Antibody replacements at a charged surface of a FeoA-like protein

The site on this target, a ferrous iron transporter FeoA-like domain-containing protein from an unclassified Sulfurovum, sets acidic and basic side chains close together among a few nonpolar ones. An antibody Fv must pair with these charges and cover the nonpolar surface without stranding polar groups away from water. All structures and binding outcomes here are computational predictions, with no assay behind them.

Target: MSIVDMNIGEKAKVVDIHAQKDLKLRLQSLGLTRGADIEVRGFAIGKQNVELLVDDTLVGLRQTEMKLIEVQKVER

Starting Fv: VH: QVQLQESGAEVMKPGASVKISCKATGYTFTDYYMEWMKQRPGGGLEYIGEIYLSTGDTYYNEKFKGKATFTADTSSNTAYMQLSSLTSEDSAVYYCARLSGGKNYWGQGTTLTVSS VL: DIELTQSPATLSVTPGDSVSLSCRASQSVENDLHWYQQKSHEPPRLLIKYANELQSGIPSRFSGSGSGTDFTLSINSVETEDFGMYFCGQSLDLPRTFGGGTKLEIK

Predicted complex (target, then binder):
Amino acid sequence: MSIVDMNIGEKAKVVDIHAQKDLKLRLQSLGLTRGADIEVRGFAIGKQNVELLVDDTLVGLRQTEMKLIEVQKVER
Amino acid sequence: QVQLQESGAEVMKPGASVKISCKATGYTFTDYYMEWMKQRPGGGLEYIGEIYLSTGDTYYNEKFKGKATFTADTSSNTAYMQLSSLTSEDSAVYYCARLSGGKNYWGQGTTLTVSS
Amino acid sequence: DIELTQSPATLSVTPGDSVSLSCRASQSVENDLHWYQQKSHEPPRLLIKYANELQSGIPSRFSGSGSGTDFTLSINSVETEDFGMYFCGQSLDLPRTFGGGTKLEIK
Repeated sequence: MSIVDMNIGEKAKVVDIHAQKDLKLRLQSLGLTRGADIEVRGFAIGKQNVELLVDDTLVGLRQTEMKLIEVQKVER
Repeated sequence: QVQLQESGAEVMKPGASVKISCKATGYTFTDYYMEWMKQRPGGGLEYIGEIYLSTGDTYYNEKFKGKATFTADTSSNTAYMQLSSLTSEDSAVYYCARLSGGKNYWGQGTTLTVSS
Repeated sequence: DIELTQSPATLSVTPGDSVSLSCRASQSVENDLHWYQQKSHEPPRLLIKYANELQSGIPSRFSGSGSGTDFTLSINSVETEDFGMYFCGQSLDLPRTFGGGTKLEIK
């Protein structure tokens, strides 16, 4: 699933980023590398933006970026 | 378990269109991307593109823009690829695959032959 | 697009030999390089993902190494079931790209 399908408070691990290399490397430089832990801290109205906790750092992403980031939810 | 079942072999005339189906079983269809590849005889694999099945968002390799169109029917867990304006260069085996999620599942392949 | 160049094009070996297959990328793919086996009339089968992660059900005689631009698939003591085509593929950049393949055949 991608981040756009997550709910507030859900946790996941990054699986992949479905982008061309330049954008992919830029998103990875924010800590969104394979296996990274993330938590959704909040969405703006209509999910236009997300606030993520990436390891211990807060990261803001636009919806167009959320849709590119494939994750696997961490259950329980 | 996870299976991707493609539609059967096609023999088509130049200029026609064809729609290849890929039915998924054994997993939640909308949680994943579906990817499409082309393999000509004696040649390597070419990536056509992908669709995110939850949103319908697509990516097409520039080489296949205007040639391939991806759609899906989430009620039947079936992805489709349409190839338009067929030429002999479109004769190949076509695969659907779920490469997302770190696991690799491939359809059995659909052989397309375009001949006059 | 990132070009992957495989060498050699053909390897002719006797069962029991050990072999190495090469894949070189035109630019760094970091560790986002995967190895596939393909037998006649079958889809590709994933052997190694992310350069060196052996997939479940793949014999331990297969191993992968390398990063960046130079990658190697190794088969220790080739068995008769190993003959076929081998492809590398990269997933760092869109579009995904694949090497032209190495044919492993019986001598």

Numbering is sequential along each chain. Antibody residues are marked heavy or light, and unmarked residues belong to the target. Each variant is compared with the parent sequence, the best design up to that point.

1. Heavy Y33V with light S28F/E53A/L92V is predicted to weaken binding greatly, and the parent is kept. In the parent, heavy Y33 lies against H18 and E70, light E53 pairs with R34, and light S28 and L92 engage K21 and K24, respectively. The variant has no reliable pose, and no single replacement can be blamed.

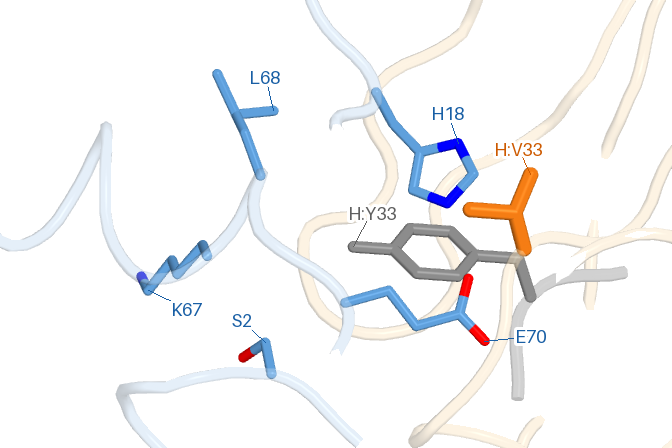
Heavy Y33V near H18, K67 and E70, with the old side chain gray, the new one orange and target residues blue. Here and below, any dashes link polar atoms that lie close in one sampled model; the text goes by what most predictions agree on, which may be fewer bonds.

2. Light L94F is predicted to stabilize the complex and is carried forward. The leucine touches H18 and A19, whereas the phenylalanine rests on A19, and heavy Y59 gains contact with L68. The larger ring may seat the antibody better against this loop.

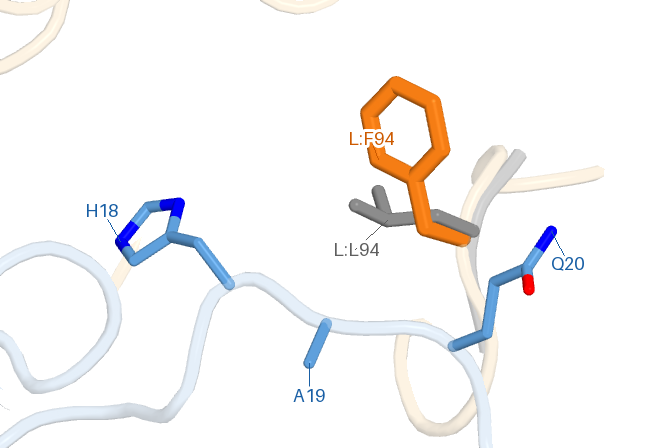
Light L94F beside H18, A19 and Q20.

3. With light L92F, predicted binding is essentially unchanged, so the parent stays. The ring trades packing on K24 for L25, keeping the K21 contact and the backbone hydrogen bond to K24. Light F94 gains H18, but the heavy Y59 contact and the light S28 bond to K21 disappear. These changes may cancel.

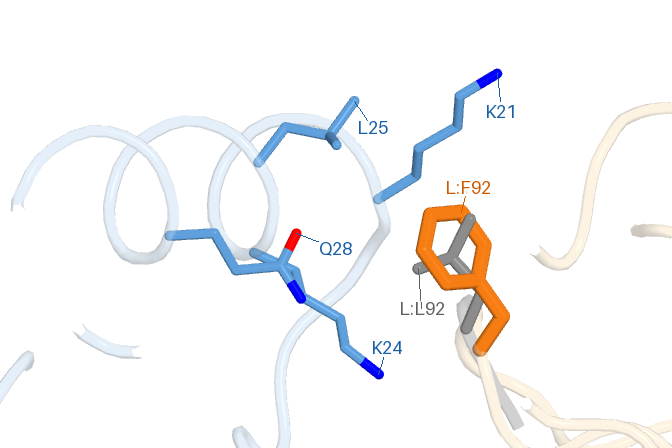
Light L92F among K21, K24, L25 and Q28.

4. Heavy Y59N is predicted to diminish binding and is discarded. The tyrosine covers L68, while the short, polar asparagine only grazes H18. An amide may be a poor neighbor for this partly nonpolar patch.

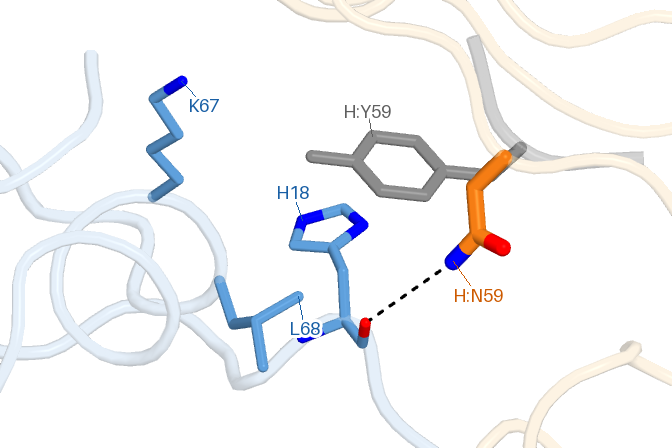
Heavy Y59N near H18, K67 and L68.

5. Heavy L53T with light N31D/D32E/L92F is predicted to strengthen binding, and this variant becomes the parent. Light D31 adds a salt bridge to R34, and light E32 keeps the one to K24 despite approaching the like-charged D16. Light F92 spans K21, K24 and L25, while heavy position 53 makes no steady contact before or after. Heavy D57 gains packing on K67, and light S28 loses its bond to K21. Since light L92F alone is neutral, the gain probably involves the other replacements.

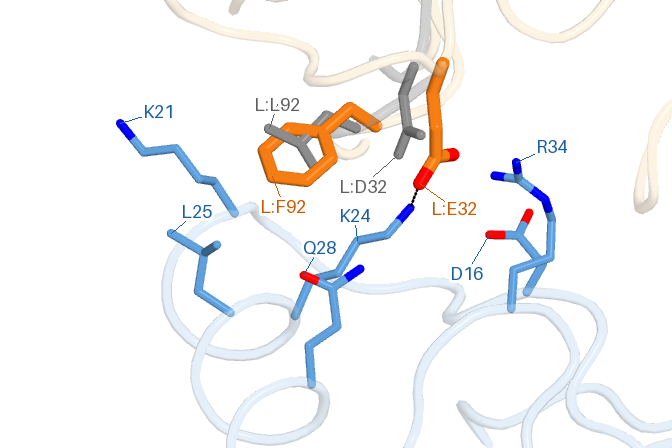
Light L92F and light D32E with D16, K21, K24, L25 and R34.

6. Heavy Y52F is predicted to destabilize the complex severely and is dropped. The ring still lies against M1, S2 and D5, but the hydrogen bonds to the S2 backbone and to D5 are gone. Only a hydroxyl is removed, which suggests that these bonds anchor the heavy chain.

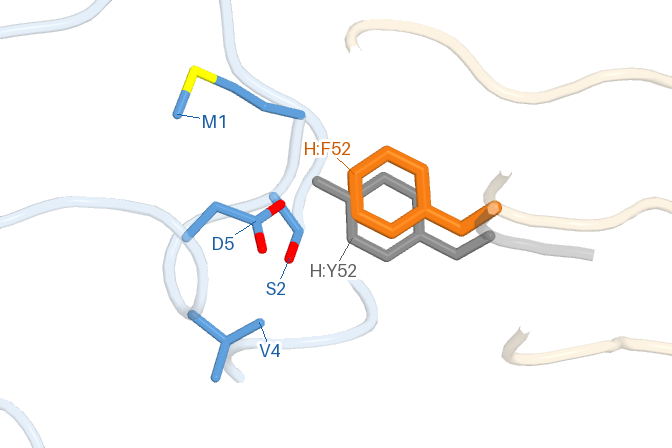
Heavy Y52F beside M1, S2, V4 and D5.

7. Predicted binding is reduced by the reversion light E32D, so glutamate stays. Aspartate bridges both K24 and R34 and avoids D16, yet light F94 loses its packing and a backbone hydrogen bond with A19. The shorter side chain may shift the light chain at that loop's expense.

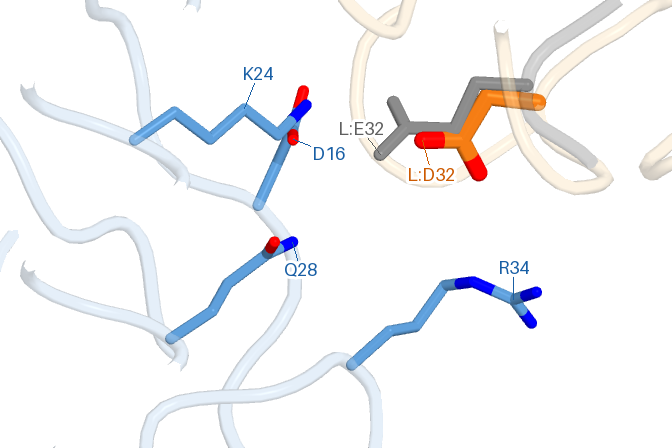
Light E32D with D16, K24, Q28 and R34.

8. Heavy T58A with light E30L/D31N/E32D leaves predicted binding about the same and is not adopted. Light D32 again bridges K24 and R34, while light position 31 loses its link to R34. Light position 30 remains marginal and heavy position 58 has no steady contact. Something apparently offsets the cost of light E32D, though the contacts do not establish what.

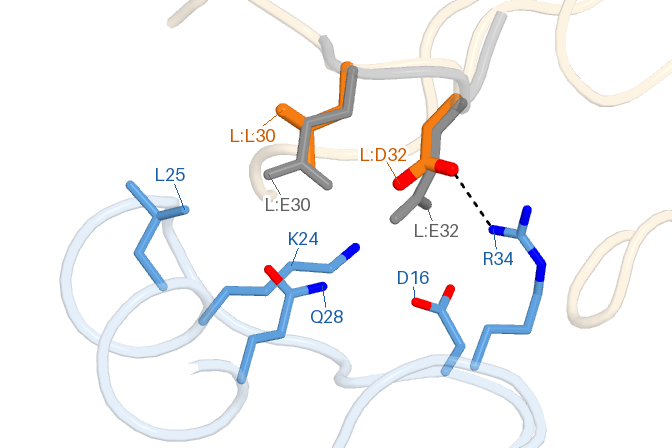
Light E32D and light E30L near K24, L25, Q28 and R34.

9. For heavy Y59V, predicted binding is effectively unchanged, and the tyrosine is retained. Valine gives up L68 and finds no other steady partner. That contact therefore seems dispensable, and the penalty for asparagine more likely reflects its own polarity or shape.

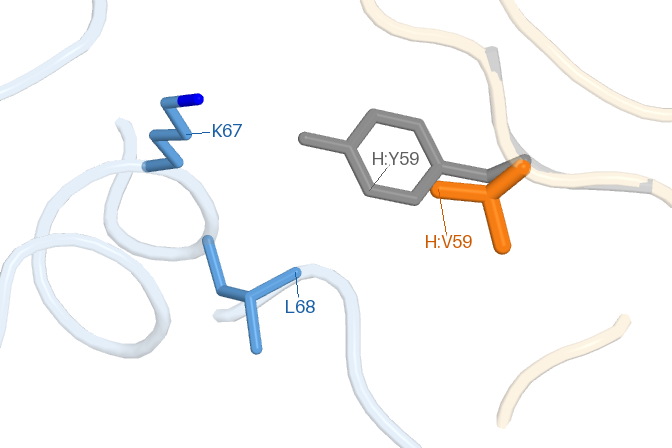
Heavy Y59V near K67 and L68.

10. Heavy S54T with light E32R/E53T/D93T is predicted to diminish binding sharply, yields no dependable pose and is set aside. In the parent, heavy S54 bonds to D5, light E32 pairs with K24, light E53 brushes R34, and light D93 engages Q20 and K21. Arginine near K24 and R34 is plausibly repelled, but its effect is not isolated.

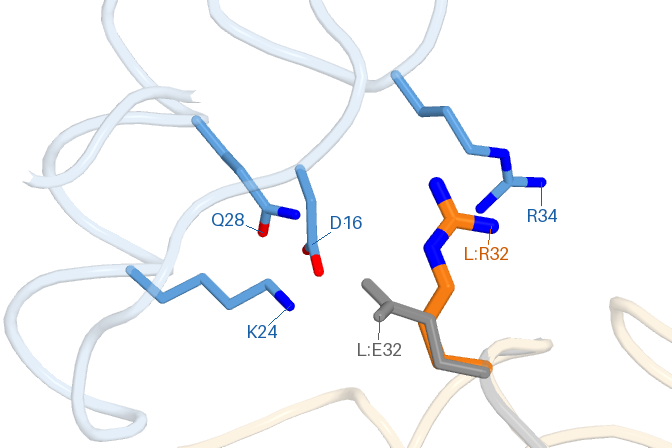
Light E32R, laid onto the parent's pose, with D16, K24 and R34.

11. Heavy S100H neither improves nor reduces predicted binding appreciably, and the parent stands. Serine hydrogen bonds to D16, H18 and E70, whereas histidine keeps the D16 bond and leans on H18. The added packing may compensate for the lost bonds.

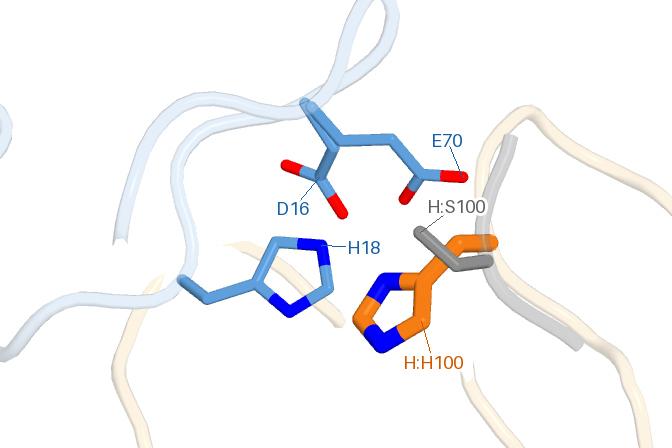
Heavy S100H with D16, H18 and E70.

12. Heavy Y33F is predicted to boost binding and enters the parent sequence. The ring stays against H18 and E70, although its hydrogen bond to the K67 backbone is lost, as is the heavy S100 bond to H18. The contacts alone do not explain the gain. Possibly the hydroxyl costs more to remove from water than its bond repays.

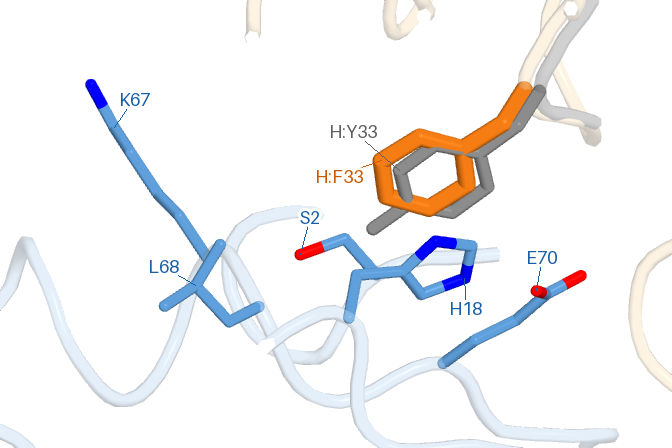
Heavy Y33F near H18, K67, L68 and E70.

13. Heavy Y52G is predicted to weaken binding drastically and is rejected. Glycine loses both hydrogen bonds and all packing on M1, S2 and D5. Together with the phenylalanine result, this suggests that the position needs a hydroxyl held in place by the ring.

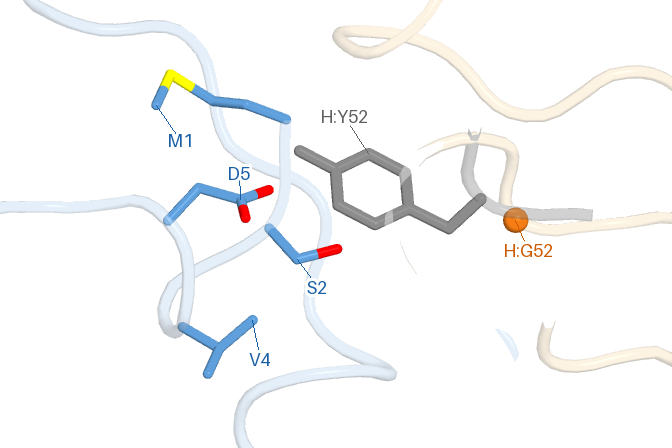
Heavy Y52G beside M1, S2, V4 and D5.

14. Light Q27W makes little difference to predicted binding and is not carried forward. A hydrogen bond to K21 gives way to packing on the same residue. Lysine offers both a charged tip and a nonpolar stem, which may let either contact serve.

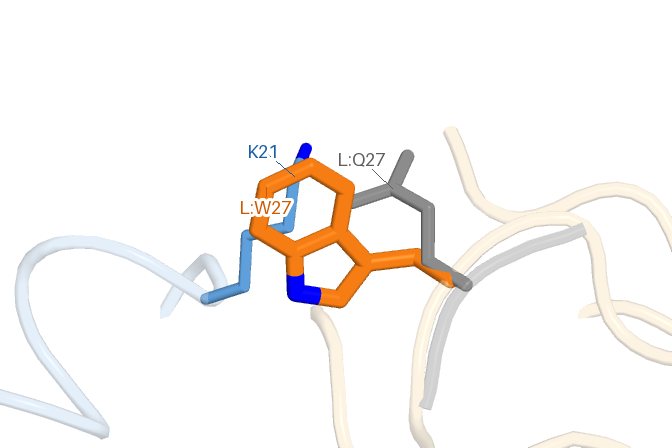
Light Q27W beside K21.

15. Predicted binding is greatly reduced by heavy Y52G/S100D/G101Y with light F94V, and the parent is kept. No reliable pose emerges. Heavy Y52G is very damaging alone and could account for this. The other replacements put an acid where heavy S100 bonds to E70, add bulk near V15 and D16, and shrink the side chain on A19 and Q20, but cannot be judged separately.

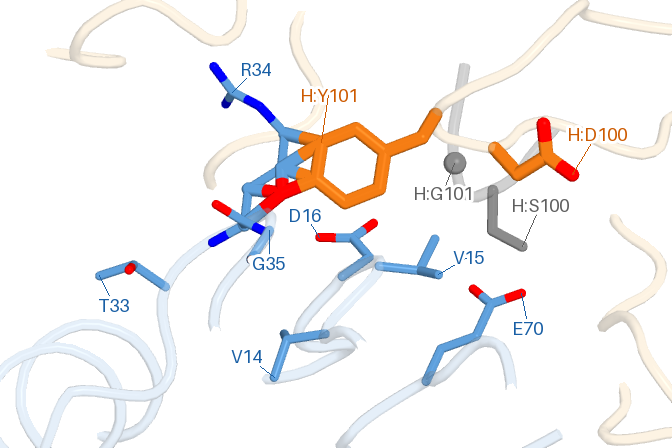
Heavy G101Y and heavy S100D near V15, D16, R34 and E70.

16. Heavy G101N with light E30A/E32I/F94V is predicted to destabilize the complex strongly and is not retained. The new side chains cannot supply the light E30 bond to Q28, the light E32 salt bridge to K24 or the ring on A19 and Q20, and asparagine may crowd V15 and D16. With no settled pose, the cause remains uncertain.

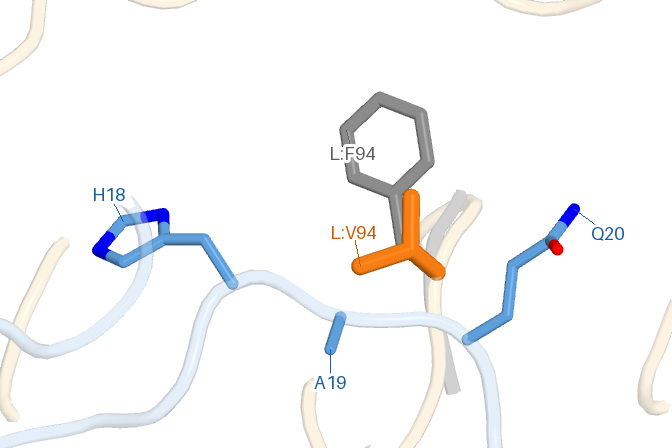
Light F94V, laid onto the parent's pose, with H18, A19 and Q20.

The best design is variant 12, carrying heavy Y33F/L53T and light N31D/D32E/L92F/L94F. Its interface is modelled with confidence, and it is predicted to bind far more strongly than the starting Fv.

Final Fv: VH: QVQLQESGAEVMKPGASVKISCKATGYTFTDYFMEWMKQRPGGGLEYIGEIYTSTGDTYYNEKFKGKATFTADTSSNTAYMQLSSLTSEDSAVYYCARLSGGKNYWGQGTTLTVSS VL: DIELTQSPATLSVTPGDSVSLSCRASQSVEDELHWYQQKSHEPPRLLIKYANELQSGIPSRFSGSGSGTDFTLSINSVETEDFGMYFCGQSFDFPRTFGGGTKLEIK

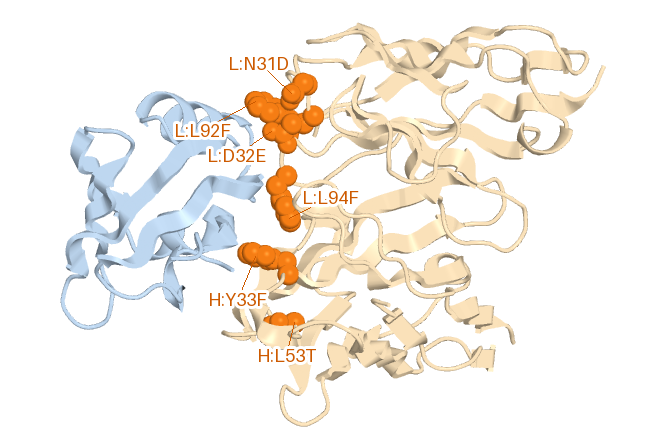
The final complex, with the target pale blue, the antibody pale orange and side chains that differ from the start as orange spheres.

The predictions favor, above all, tyrosine at heavy 52, bonding to S2 and D5. They prefer phenylalanine at heavy 33, against H18 and E70, and at light 94, against A19 and Q20. The best design meets K24 with glutamate at light 32, and R34 and K67 with aspartates at light 31 and heavy 57, although those aspartates are not tested alone. Light 27 and 92 and heavy 100 tolerate larger rings, and heavy 59 accepts valine. The predictions argue against removing the heavy 52 hydroxyl, placing asparagine at heavy 59 or shortening light E32 on its own. Less certainly, since the evidence comes from combined replacements, they disfavor losing the acid at light 32 or shrinking heavy 33 or light 94 to valine.